Side-chain replacements in a nanobody against a DUF2584 protein

The target is a DUF2584 domain-containing protein from the Terrabacteria group: MGMPCEVNSILKLKPTQGYPTALKPEHSYIGQKEGYRLFPIDVPIPLVDQAWMAHADVIITKLTWAEGVTHLEFKLARLYPSPFSVKG

The starting binder is this nanobody, numbered sequentially along its chain: QLQLVESGGGLVQAGGSLRLSCTASGFAAQMGWFRQGPGKEREFVASILWDGRSKYYADSVKGRFTISRDNAKNTLYLQMNSLKSEDTAVYYCAAIGPGYSIGSTDPSEFKYWGKGTRVTVSS

Modelled complex:
């Protein structure tokens, strides 16, 4: 039995990992996460800030794994009218 | 702060070639080259995204210039072939950092700039 592979259902980013300084629909951004991670491609998932608040859907269009880091290109799909906490 | 240092400028005859380099002190989501000719405003030349594959060129340089990057060395390159006197300019390395949208050719969207390297093309 190999190690479990976690598939993330949200994209959580700190500012240092590329959280957008301004959330602009239809614009593309680059983020990074330590480790080799899997994310859904070409489907909307919540973009979550360091305070665990979801503000928008994003669509991840590209993942690259190199040197222990997951690099992801994502497009901002839509802003939520009201942000919500994903930490319950 | 992301620091950018250009090199490789010089004097070259029309039809010749030069290769510019730019070393970055860290990760950049997009890197590019701009140039400013005598009495002209700074203009876009070429840029490349972090993946090393998504490239954009000004129409005036397409087919003559090739942009590339080596992420292991944090280094951006511009191979300039078939140089013309109109290419005479100070060439600036520029970058878009994390958190800013990518794909722009507008200099106002590039937050980090080098000091420039001079290219002179003699006729």
């Amino acid at each position: 039995m190999g190690m479990p592979c976690e598939v993330n259902s949200i994209l959580k980013l700190k500012p240092t990992q590329g959280y957008p300084t301004a959330l602009k629909p239809e614009h593309s951004y680059i983020g990074q996460k330590e480790g080799y991670r899997l994310f859904p491609i070409d489907v909307p998932i919540p973009l979550v800030d360091q305070a665990w608040m979801a503000h928008a859907d994003v669509i991840i269009t590209k993942l690259t794994w190199a040197e222990g880091v997951t690099h992801l290109e994502f497009k901002l799909a839509r802003l939520y009218p009201s942000p919500f906490s994903v930490k319950g | 702060q992301l620091q950018l240092v250009e090199s490789g400028g010089g004097l070259v005859q029309a039809g010749g070639s030069l290769r510019l380099s730019c070393t970055a002190s860290g990760f950049a989501a997009q890197m590019g080259w701009f140039r400013q000719g005598p009495g002209k405003e700074r203009e876009f030349v070429a840029s490349i995204l972090w993946d090393g594959r998504s490239k954009y060129y000004a129409d005036s340089v397409k087919g003559r210039f090739t942009i590339s990057r080596d992420n292991a060395k944090n280094t951006l390159y511009l191979q300039m072939n078939s140089l013309k006197s109109e290419d005479t300019a100070v060439y600036y390395c520029a970058a878009i950092g994390p958190g800013y949208s990518i794909g722009s050719t507008d200099p106002s969207e590039f937050k980090y700039w080098g000091k420039g390297t001079r290219v002179t093309v003699s006729s």

Binding is judged here from predicted interfaces, so structures and outcomes alike are computed, not measured.

Does the binder replacement S101D strengthen, weaken or preserve binding? It greatly weakens predicted binding, so the starting design remains the parent, the best so far. In the binder's third binding loop, S101 hydrogen-bonds to target H27 and rests against H27 and Y29 on a strand. With aspartate, the binder cannot be placed reliably, suggesting that this site suits a neutral hydroxyl better than a charge.

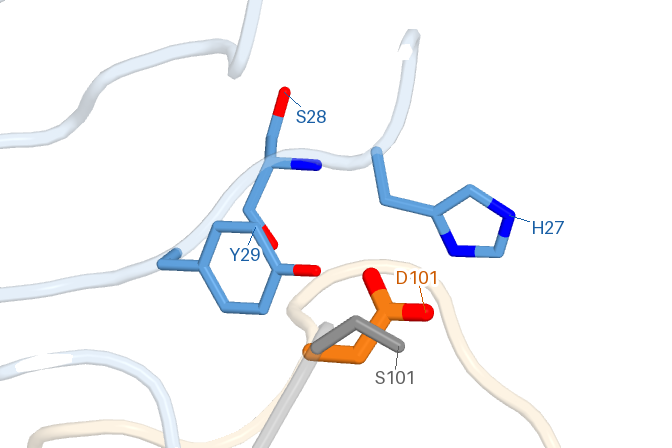
Binder S101D is shown with target H27, S28 and Y29, the old side chain gray, the new one orange and target residues blue. Dashes in these pictures mark polar contacts in a single prediction; the discussion ignores those that don't recur across predictions.

Does S101T sacrifice binding strength? Yes, predicted strength drops, and serine stays. Threonine touches target H27 but loses the hydrogen bond and the Y29 contact, while binder W50 loses its packing against target I30 and H71. The extra methyl group may shift how this parent sits.

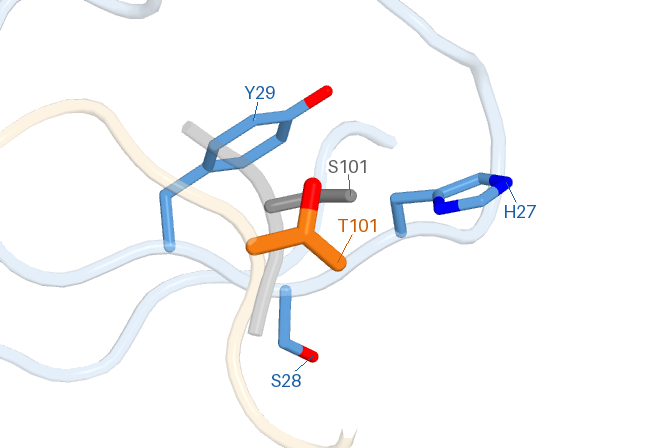
Binder S101T is shown with target H27, S28 and Y29.

Does P98S disrupt association with the target? No, modelled association is about the same, and the parent is kept. Proline and serine both merely graze target G18, so this third-loop replacement seems to have little contact to lose, and it adds none.

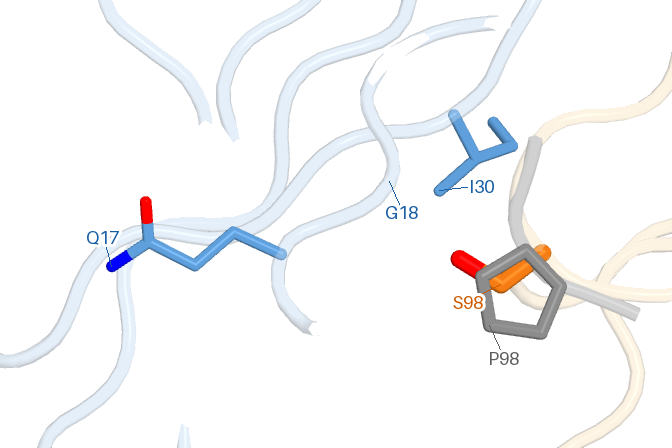
Binder P98S appears beside target Q17, G18 and I30.

Does G99F make the binder stick better? No, predicted binding is far worse, and glycine stays. The backbone of binder G99 hydrogen-bonds to T21 in a target loop, whereas the variant has no dependable bound arrangement. Such a close approach probably leaves no room for a phenyl ring.

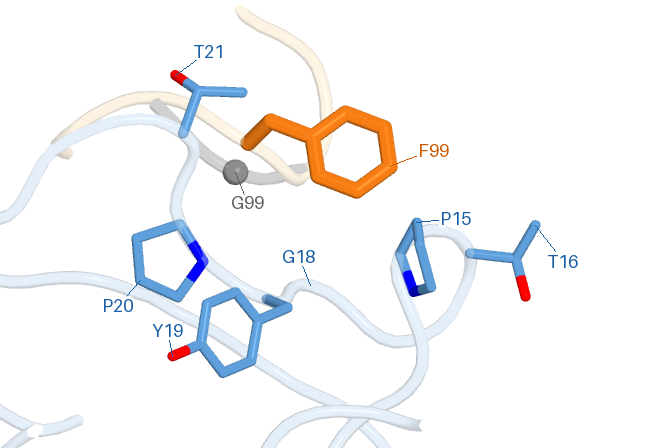
Binder G99F is shown with target P15, T16, G18, Y19, P20 and T21.

How does predicted affinity change with R53S? It rises, and this variant becomes the parent. R53, in the binder's second binding loop, holds a positive charge near target K62, which is also positive. Serine only brushes that lysine, so relief of repulsion is the likely benefit. Elsewhere, binder F27 gains contact with target Q32, while binder W50 and I102 lose target I30 and Y29, respectively.

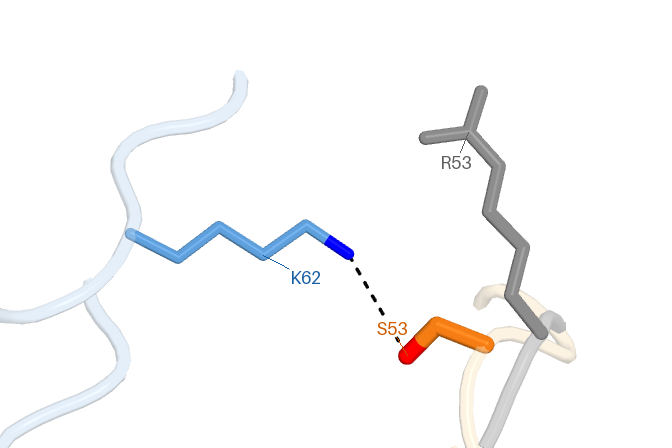
Binder R53S appears beside target K62.

Is S54K expected to strengthen, weaken or preserve binding? It strengthens it, by this estimate, and is carried forward. Binder S54 has no lasting partner on the target, but the longer, positive lysine forms a salt bridge with E73 on a target strand. That new charge pair plausibly explains the gain.

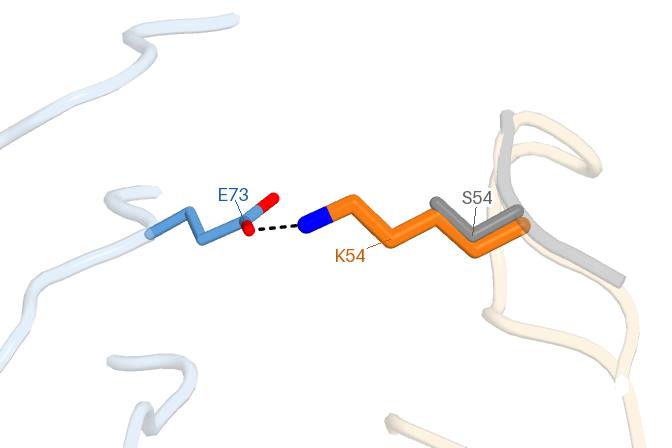
Binder S54K appears beside target E73.

Does S101D sacrifice binding strength in this parent? Yes, the predicted loss is large, and the variant is dropped. Aspartate keeps the hydrogen bond and packing with target H27 but loses Y29, and binder F27 parts from target Q32. The cost of stripping water from a carboxylate may outweigh the surviving bond.

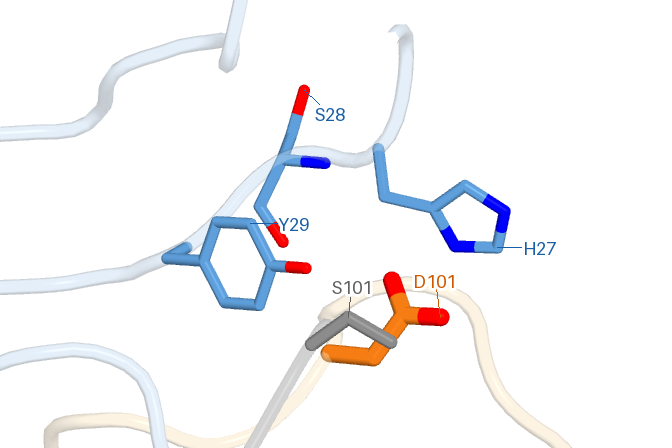
Binder S101D is drawn with target H27, S28 and Y29.

Does D51A disrupt association? Yes, predicted association suffers, so aspartate stays. Binder D51 forms a salt bridge with target K62, whereas alanine hardly reaches K62 or T64. The bridges from binder K54 to target E73 and binder E109 to target K24 also vanish. A new hydrogen bond from binder S53 to target E73 apparently cannot compensate.

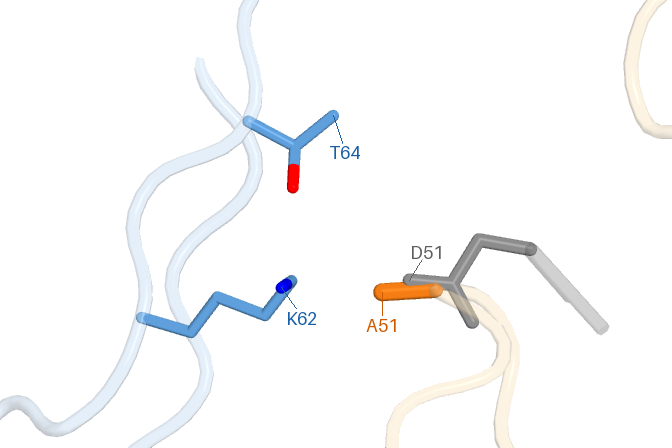
Binder D51A is shown with target K62 and T64.

Would Y100M make the binder stick better? No, predicted binding stays roughly where it was, and the parent is unchanged. Tyrosine and methionine both lie against target T21, suggesting that this contact needs neither an aromatic ring nor a hydroxyl.

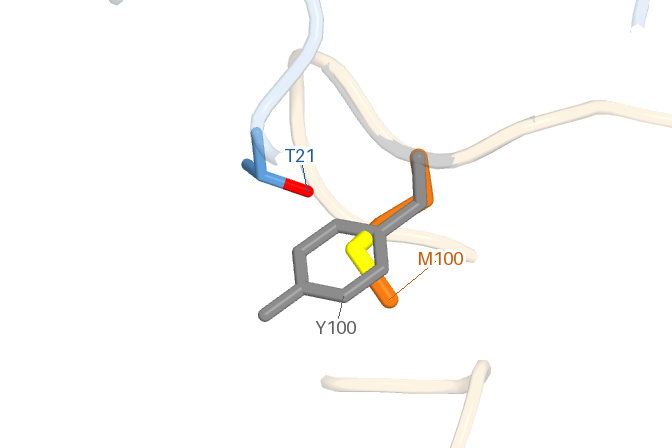
Binder Y100M appears beside target T21.

What happens to predicted affinity with F27T? It holds steady, and the parent is retained. F27, in the binder's first binding loop, leans on target Q32 and H71, while threonine makes no persistent contact. The ring's packing therefore seems to contribute little in this parent.

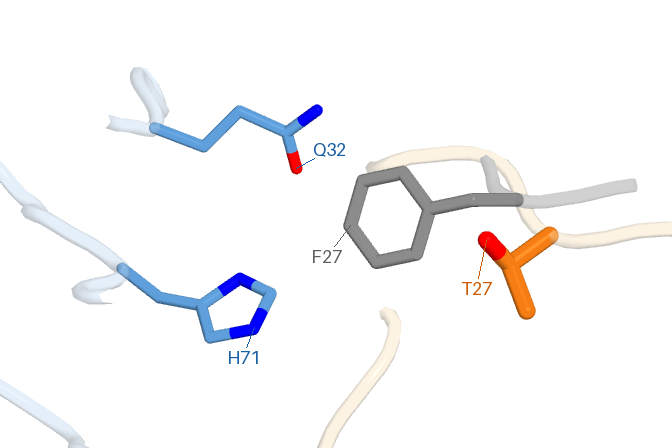
Binder F27T is drawn with target Q32 and H71.

Does P98L strengthen, weaken or preserve binding? It strengthens predicted binding, giving a new parent. Proline only skims target P15, T16 and T21, but leucine settles against I30 and Q32 on a target strand, and binder F27 also gains contact with I30. Better coverage of this hydrophobic isoleucine is the likely reason, something the small, polar serine tried earlier does not provide.

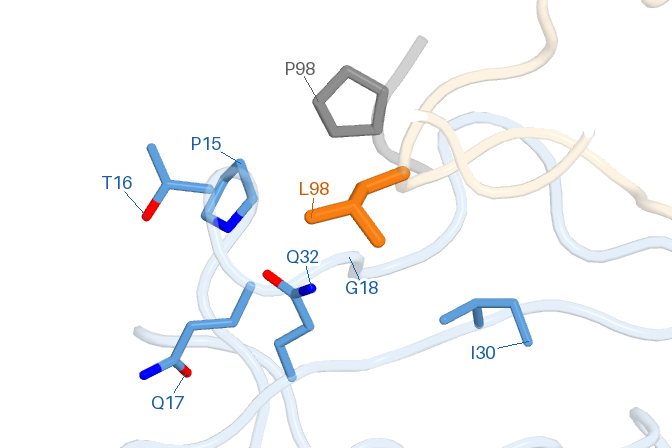
Binder P98L is shown with target P15, T16, Q17, G18, I30 and Q32.

With leucine now next door, does G99F sacrifice binding strength? Yes, predicted strength falls sharply, and glycine is kept. The parent's backbone hydrogen bonds to target T21 again give way to a complex that cannot be modelled with confidence. Crowding remains the probable cause.

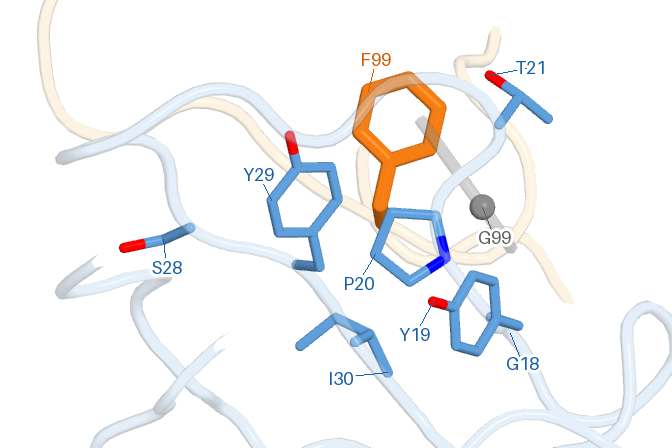
The binder's G99F variant is laid onto the parent's pose, with target G18, Y19, P20, T21, S28, Y29 and I30.

Does F27P disrupt association? Yes, modelled association weakens, and the variant is set aside. Phenylalanine covers target I30 and Q32, while proline just grazes Q32. Binder I102 also loses target Y29, and binder E109 loses its salt bridge with target K24. Since threonine is tolerated in an earlier parent, proline's backbone constraint may matter more than the missing ring.

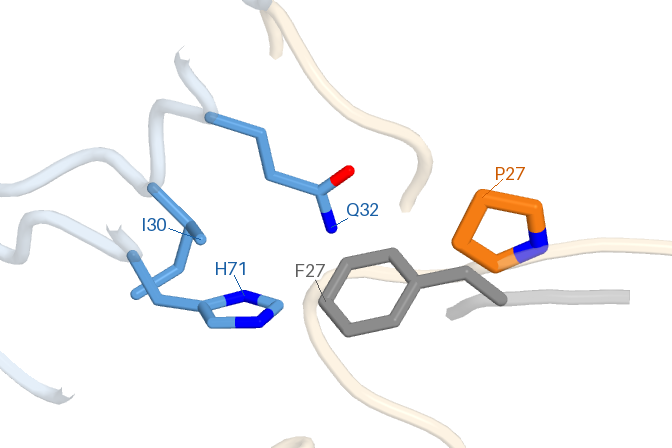
Binder F27P is shown with target I30, Q32 and H71.

Does S101D make the current parent stick better? No, predicted binding is far worse, and serine stays. Aspartate keeps serine's contacts with target H27 and Y29 and even adds a salt bridge to K24, while binder L98 gains target Q17. However, binder F27, A29 and W50 all lose target I30. Accommodating the charge may pull the binder off that hydrophobic spot, so a new salt bridge needs weighing against the whole interface.

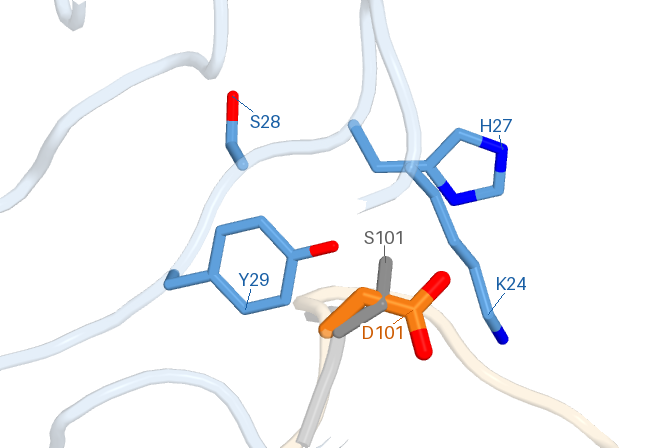
Binder S101D appears with target K24, H27, S28 and Y29.

How does predicted affinity respond to F27W? It holds steady, and phenylalanine stays. Tryptophan preserves the packing against target I30 and Q32 and extends to H71. The larger ring appears to fit, but its extra contact brings no evident benefit.

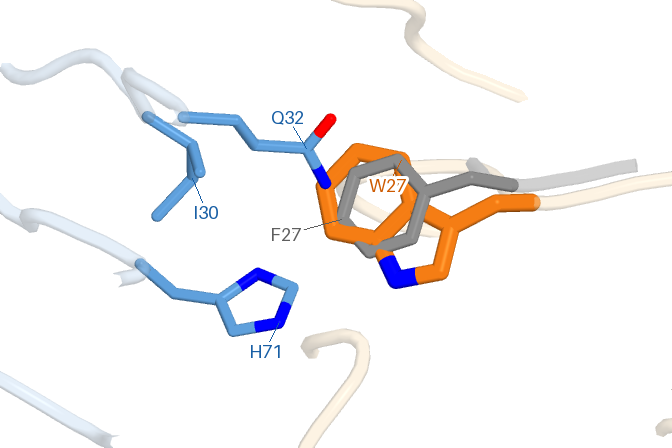
Binder F27W is drawn with target I30, Q32 and H71.

Would F27Y strengthen, weaken or preserve binding? It weakens it, by this prediction, and is not carried forward. Phenylalanine's packing against target I30 and Q32 dwindles to glancing contact with those residues and H71. Size alone is an unlikely cause, given tryptophan's result; tyrosine's hydroxyl may instead be awkwardly placed.

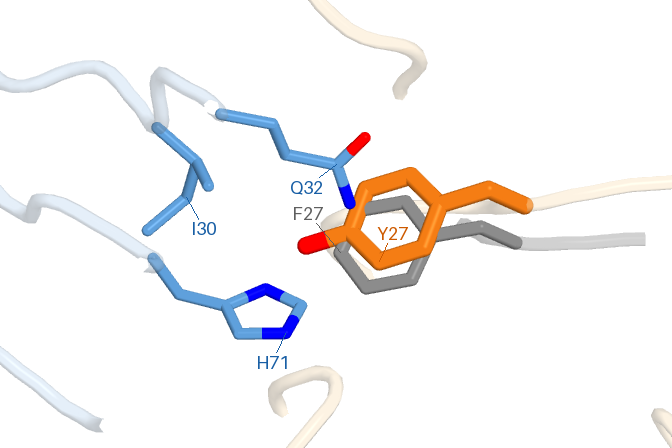
Binder F27Y appears with target I30, Q32 and H71.

Does D51W sacrifice binding strength? Yes, predicted strength declines, and the parent stands. Tryptophan lies against target K62, T64 and H71, but gives up the salt bridge to K62, and neighboring binder W50 loses target I30 and T64. Together with the alanine variant, this suggests that negative charge serves position 51 better than bulk.

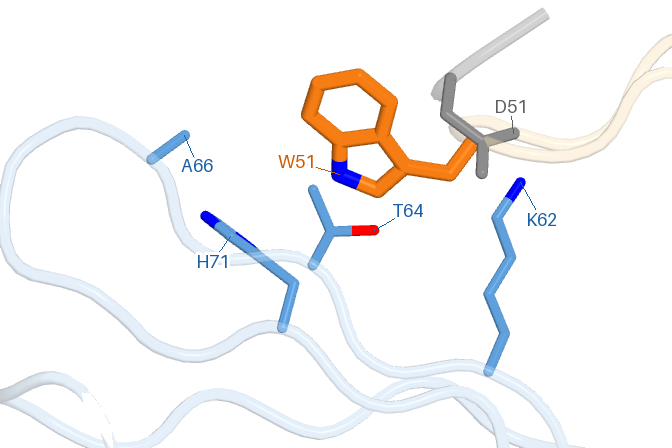
Binder D51W is shown with target K62, T64, A66 and H71.

Does I102L disrupt association? Yes, predicted association is severely disrupted, so isoleucine stays. Both residues make a backbone-to-backbone hydrogen bond with target S28 and nestle against S28, Y29, I30 and E73. The contacts do not explain the loss, though isoleucine's branching near the backbone may favor the extended shape used to pair with a strand.

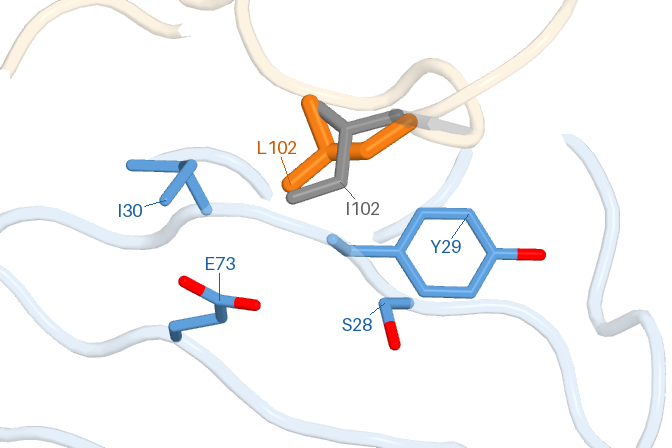
Binder I102L is drawn with target S28, Y29, I30 and E73.

Would S101T make this parent stick better? No, predicted binding is roughly unchanged, and serine is retained. Threonine loses the hydrogen bond to target H27 but keeps the packing against H27 and Y29. In the starting design it also costs packing, which may explain why it does harm there and not here.

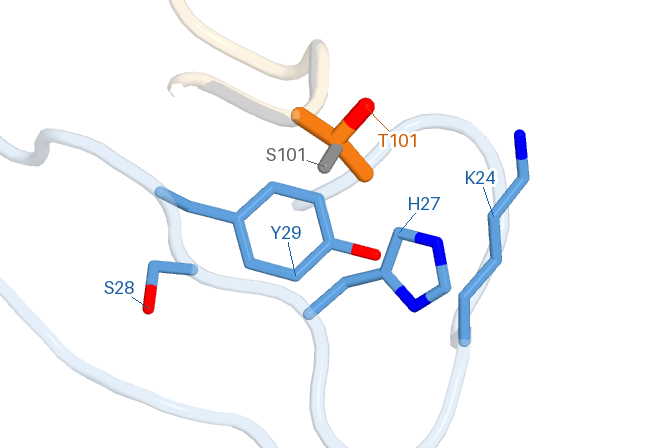
Binder S101T appears with target K24, H27, S28 and Y29.

The best design overall carries R53S, S54K and P98L, has a confidently modelled interface, and is predicted to bind far better than the start: QLQLVESGGGLVQAGGSLRLSCTASGFAAQMGWFRQGPGKEREFVASILWDGSKKYYADSVKGRFTISRDNAKNTLYLQMNSLKSEDTAVYYCAAIGLGYSIGSTDPSEFKYWGKGTRVTVSS

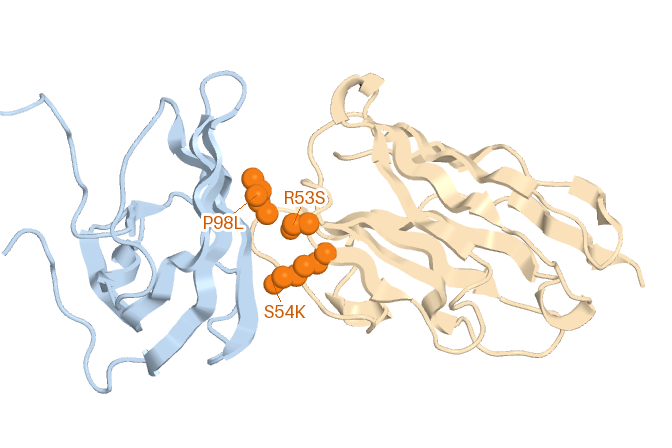
The final complex shows the target in pale blue and the binder in pale orange, with side chains that differ from the start as orange spheres.

What does this target want from a binder? The predictions favor a closely fitted third loop, with glycine at binder position 99 against target T21, small neutral serine at 101 against target H27 and Y29, and isoleucine at 102 along target S28. They also favor complementary charges: binder D51, K54 and E109 face target K62, E73 and K24, respectively, with a neutral residue at binder position 53. Target I30 is covered by the binder's nonpolar L98, F27, A29 and W50, although A29 and W50, like E109, are never varied. There is some latitude in the binder, which tolerates methionine at 100 and, in the parents tested, threonine or tryptophan at 27.

The predictions argue against giving the binder arginine at 53, replacing its acid at 51, or placing proline or tyrosine at 27. Most strongly, they disfavor a bulky ring at 99, aspartate at 101 and even the seemingly conservative leucine at 102.